The target is a DUF5666 domain-containing protein from Acidobacteriota, possibly a single domain of it: MNTKIRFAGLAAMLTLAIMASASPMWGQQLNARKDKTINGVQAELRGNFRVKGGSTRLNSELDNINIPVGTKVAFCLLQNGVKTLLGVGQVAMVAGVPTAVVELNTNDGDTVPTVLAGDVLQARQKKIAPFKTAPNCGSALLLSAAFQ

The starting design is a helical minibinder of 84 residues: MIPFPLREILEEIKREDPEAYFRFMRRFLRYARRDRGFPERFYRRNRRRFARMYARLQRRPGPRRRRLARRFVRFLERELRRRR

The site lies mostly on the target's strands. It has a hydrophobic patch (Ala92, Val94, Ala95, Val97 and Val101) and two acidic groups: Glu44, Glu61 and Asp63 in one, and Glu103, Asp108 and Asp110 in the other. The binder lays its arginine-rich third helix across this surface, while its N-terminal loop reaches the hydrophobic patch and its fourth helix meets target Asn107 and Asp108.

All the structures and binding outcomes here are computed, and none has been measured. Each trial makes one or more replacements in the parent, the best design up to that point.

What does N46V do in the binder's third helix? It is predicted to be severely damaging, and the model can no longer place the binder reliably. Asn46 has no stable contact with the target, so the contacts offer no explanation. Valine's branched side chain suits helices poorly and might disturb this one.

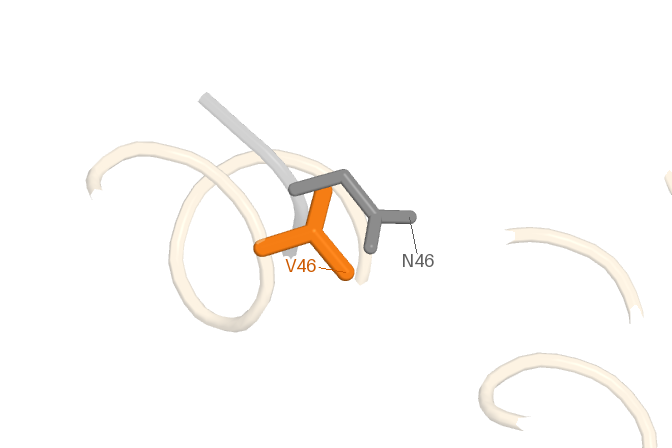
The N46V site has no target residue near enough to draw; close-ups show the old side chain in gray, the new in orange and target residues in blue. Each close-up shows one of several predicted models, with close polar atoms joined by dashes; the description keeps to bonds found in a majority of the models.

How about R30H, in the second helix? Predicted affinity is essentially unchanged. Neither arginine nor histidine engages the target from here, so the positive charge seems dispensable. The starting design remains the parent.

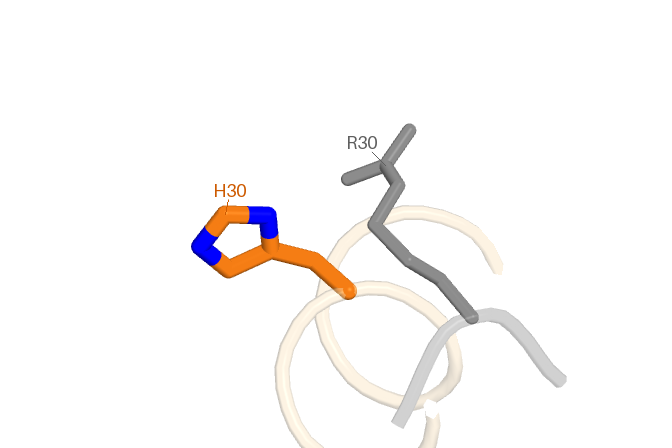
R30H, with no target residue in drawing range.

What happens when R67E reverses a charge in the fourth helix? It is predicted to be tolerated, with no clear gain, and is not kept. Binder Arg67 hydrogen-bonds to the backbone of target Asn107, a bond the glutamate gives up. Elsewhere, binder Arg44 finds the backbone of target Ala95 and binder Arg52 pairs with target Glu103, which may offset the loss.

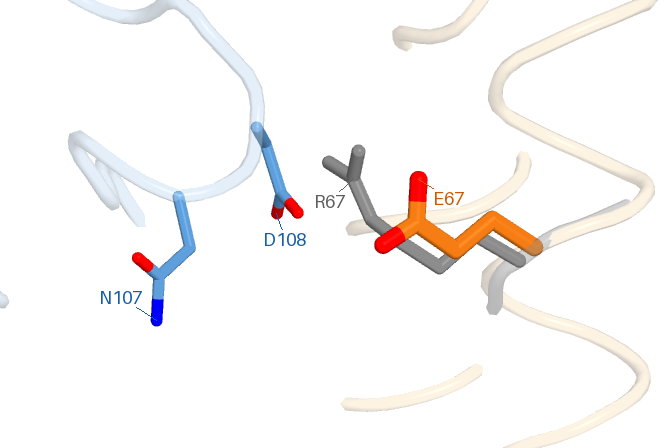
R67E beside target Asn107 and Asp108.

How does an aromatic ring fare with R47Y? The variant is predicted to bind far worse. Binder Arg47 does two jobs: it forms a salt bridge with target Asp63 and lies against Val94, Ala95 and Val97. Tyrosine keeps only the Val94 contact. The position appears to suit a long, flexible side chain that crosses hydrophobic surface and ends in a positive charge.

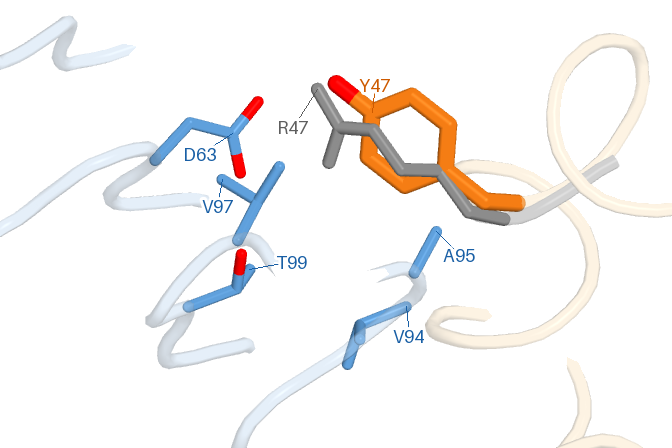
R47Y among target Asp63, Val94, Ala95, Val97 and Thr99.

What comes of shrinking two aromatic residues with F4A/Y43L? The modelled interface deteriorates. Binder Phe4 rests on target Ala92, and alanine loses that contact, while position 43 only grazes target Ala95 as either tyrosine or leucine. Lost packing at position 4 is a plausible cause, but this trial cannot separate the replacements.

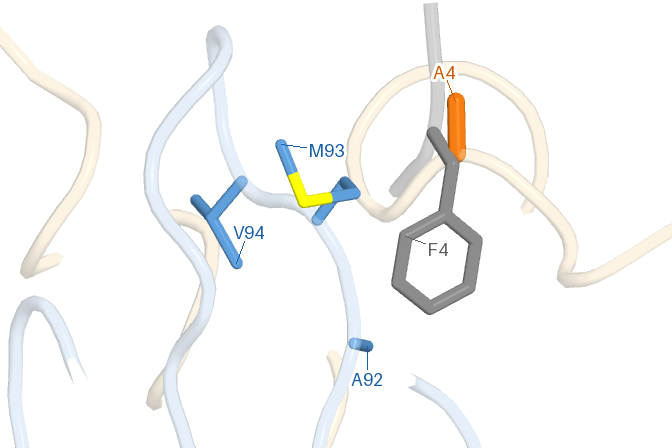
F4A near target Ala92, Met93 and Val94.

What about R64N/R71E, both in the fourth helix? The pair is predicted to be advantageous and becomes the new parent. Where binder Arg64 leans on target Asp108, asparagine hydrogen-bonds to that residue's backbone, a good use of a short amide. Binder Arg71 only brushes target Asn107, and the glutamate makes no lasting contact. Binder Arg47 also slips off target Val94. The new bond may help, as may less crowding of positive charge on the binder, but neither replacement can claim the credit alone.

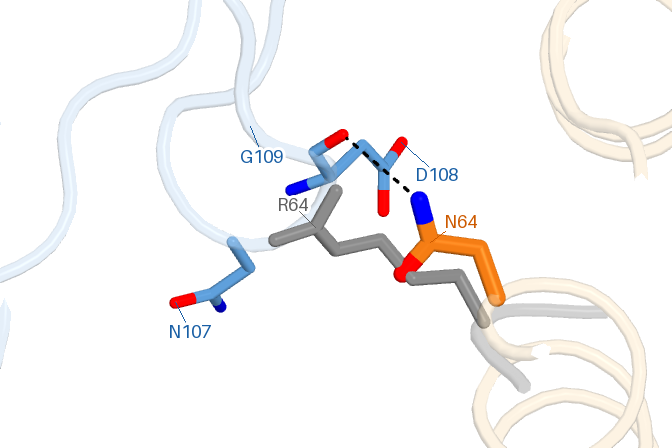
R64N with target Asn107, Asp108 and Gly109.

How does the third helix take the larger hydrophobic surface of A55M/R56F? Predicted affinity is much lower, and no dependable binding pose emerges. In the parent, binder Ala55 sits against target Val101, and binder Arg56 forms salt bridges with target Glu103 and Asp108. Methionine may crowd a snug spot, and phenylalanine cannot pair with acids; either or both could be responsible.

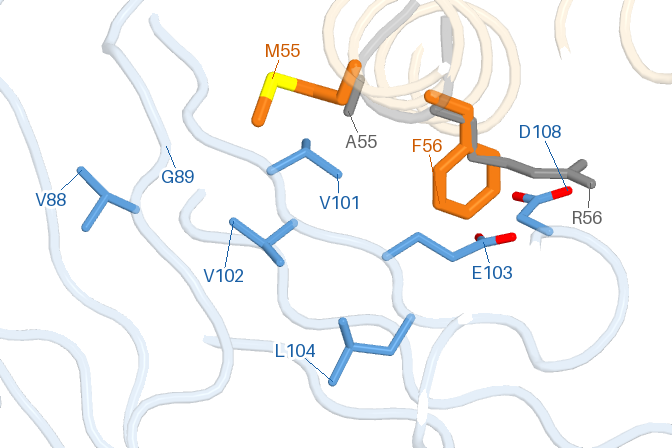
A55M/R56F laid onto the parent's pose, with target Val88, Gly89, Val101, Val102, Glu103, Leu104 and Asp108.

What follows when R47N/R60G removes two arginines? The modelled interface deteriorates sharply. Binder Asn47 still touches target Ala95 but loses Asp63 and Val97. In the loop after the third helix, glycine gives up binder Arg60's packing and backbone hydrogen bond with target Asp108, along with its salt bridge to Asp110. The loss at 47 echoes the tyrosine result, though the glycine may contribute too.

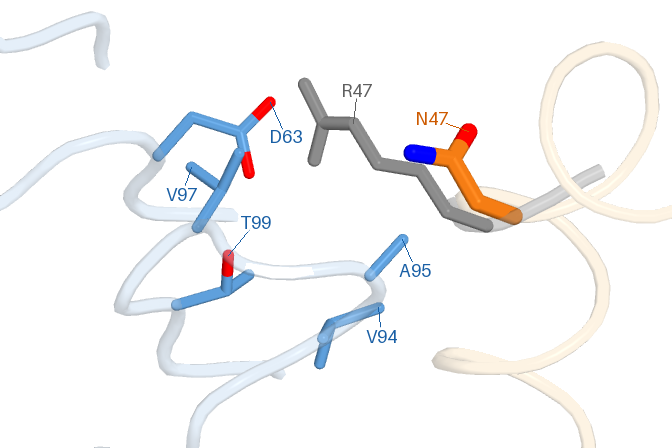
R47N facing target Asp63, Val94, Ala95, Val97 and Thr99.

And R60N on its own? This variant is predicted to bind better, and it is carried forward alongside R64N/R71E. Binder Asn60 stays against target Asp108 but drops the backbone hydrogen bond and the Asp110 salt bridge, and binder Ala51 loses touch with target Val94. These losses do not explain the gain, but they suggest that position 60 needs no positive charge.

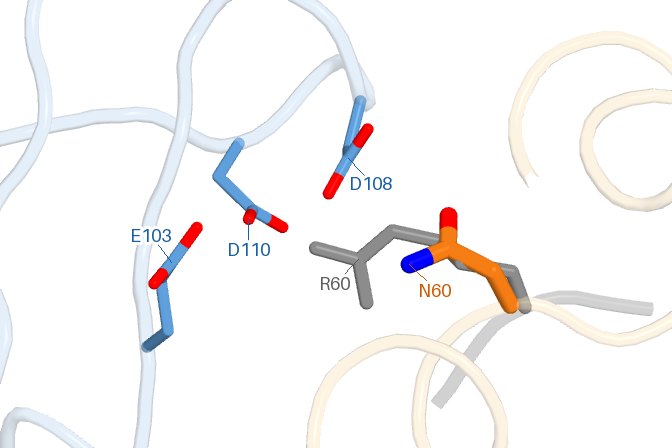
R60N near target Glu103, Asp108 and Asp110.

What does R47A do to this parent? It is predicted to be highly damaging. Alanine cannot reach target Asp63 or Val97 and only skims Val94 and Ala95. Other contacts go too: binder Pro5 leaves target Val94, binder Arg48 leaves target Glu44, and binder Arg52 leaves target Val101, although binder Ala51 returns to Val94. Arg47 seems to help seat the binder as a whole.

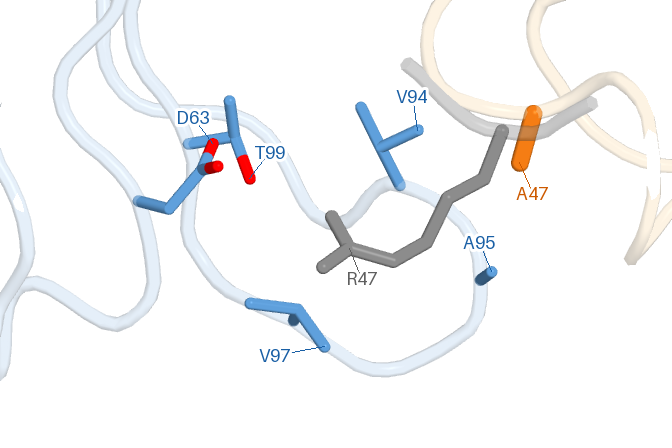
R47A with target Asp63, Val94, Ala95, Val97 and Thr99.

How do R30H/R67E behave together? Predicted affinity is lower. Position 30 still makes no contact, but in this parent binder Arg67 has a salt bridge to target Asp108 as well as its bond to the Asn107 backbone. Glutamate loses both and would bring a negative charge near an acid. Binder Tyr43 also lets go of target Ala95, and binder Arg52 of target Val101.

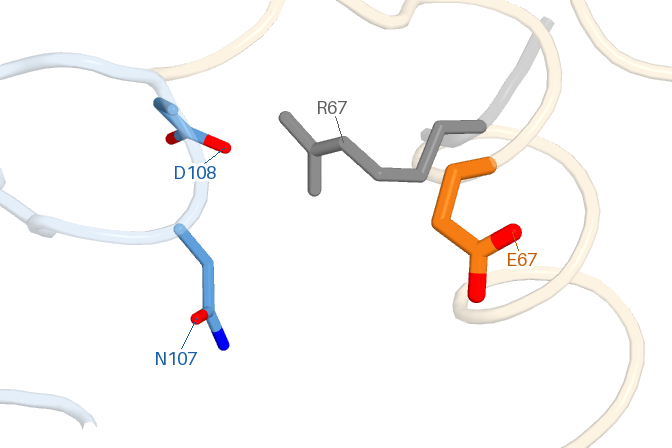
R67E next to target Asn107 and Asp108.

What does R30H do alone in the same parent? It is predicted to be neutral, again with no target contact, and is not adopted. That points to R67E as the likely liability in the previous trial. A replacement tolerated in the starting design may have become costly once Arg67 took on a salt bridge.

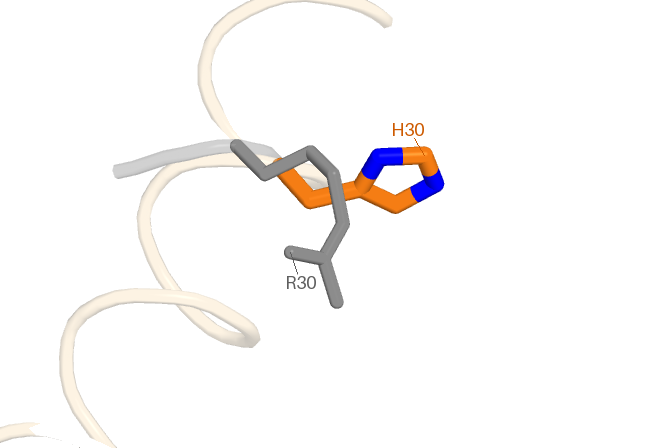
R30H, with no target residue close enough to show.

How does F4L, swapping one hydrophobic side chain for another, work out? The variant is predicted to bind worse. Binder Leu4 loses the phenylalanine's contact with target Ala92 and makes only glancing ones with Met93, Val94 and Ala95. Together with the alanine variant, this suggests that the ring's reach and broad face matter beyond hydrophobicity alone.

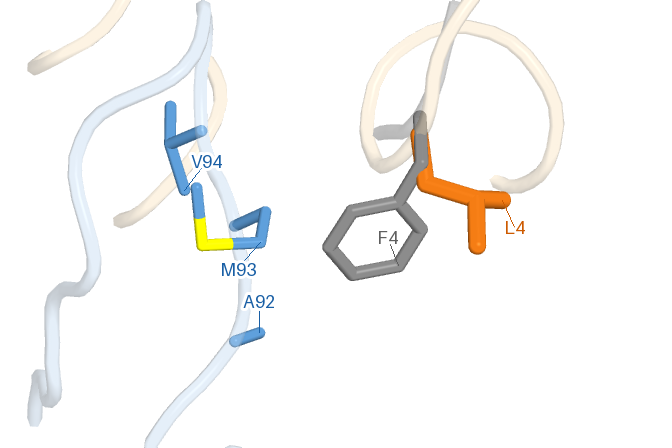
F4L beside target Ala92, Met93 and Val94.

What is the effect of E40P/N64R? The modelled interface deteriorates, for reasons the contacts leave unclear. Binder Arg64 keeps the asparagine's hydrogen bond to the backbone of target Asp108 and adds packing there, while position 40 stays off the target. Proline may distort the third helix, or the restored arginine may undo part of an earlier gain.

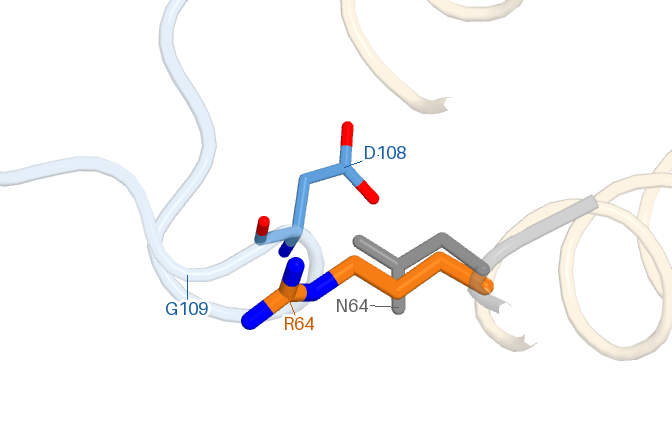
N64R by target Asp108 and Gly109.

What about adding two acids with R26D/R67E? The pair is predicted to be damaging. Binder position 26, in the second helix, has no lasting target contact before or after, while Glu67 again forfeits the bonds to target Asn107 and Asp108. That fits a role for Arg67, although Asp26 may share the blame. Binder Ala51 regains target Val94, as it does in several other variants predicted to bind worse, so that contact alone is a poor guide.

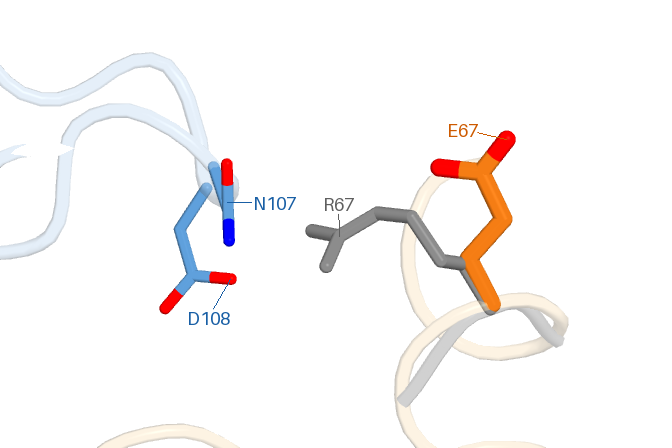
R67E alongside target Asn107 and Asp108.

How does R36G fare in the loop before the third helix? Predicted affinity stays about level, and the parent is retained. Neither residue holds on to the target, and the loop appears to accept glycine's extra flexibility.

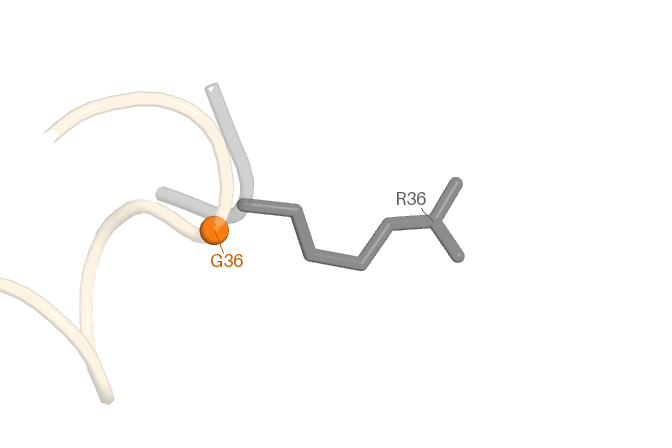
R36G, with no target residue nearby to draw.

The best design overall carries R60N/R64N/R71E. It has a confidently modelled interface and is predicted to bind far better than the start: MIPFPLREILEEIKREDPEAYFRFMRRFLRYARRDRGFPERFYRRNRRRFARMYARLQRNPGPNRRRLAREFVRFLERELRRRR

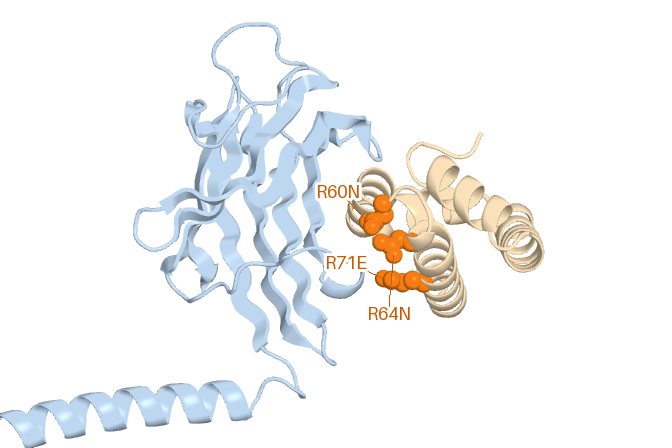
The whole final complex, with the target pale blue, the binder pale orange and side chains that differ from the start as orange spheres.

The predictions favor a binder whose third helix matches the target's acids while covering its hydrophobic patch. The clearest preference is for arginine at binder position 47, reaching over target Ala95 and Val97 to Asp63. Binder Arg48 pairs with target Glu44, Glu61 and Asp63, binder Arg52 and Arg56 with target Glu103, and binder Arg59 with target Asp110, though none of these is tested alone. Binder Phe4, Pro5 and Ala55 supply the nonpolar fit, and binder Tyr43 and Arg44 bond to the backbone of target Ala95.

Around target Asp108, the models favor a mix: short, neutral amides at binder positions 60 and 64, with Glu71 accompanying the latter, and arginines retained at 56 and 67. Positions 30 and 36 tolerate the replacements tried. The predictions argue against tyrosine or short side chains at 47, a smaller residue at 4, bulky hydrophobic residues at 55 and 56 together, and an acid at 67 once the arginine there pairs with Asp108. They also call for caution with Val46 and Pro40, since a position in the third helix may matter without touching the target.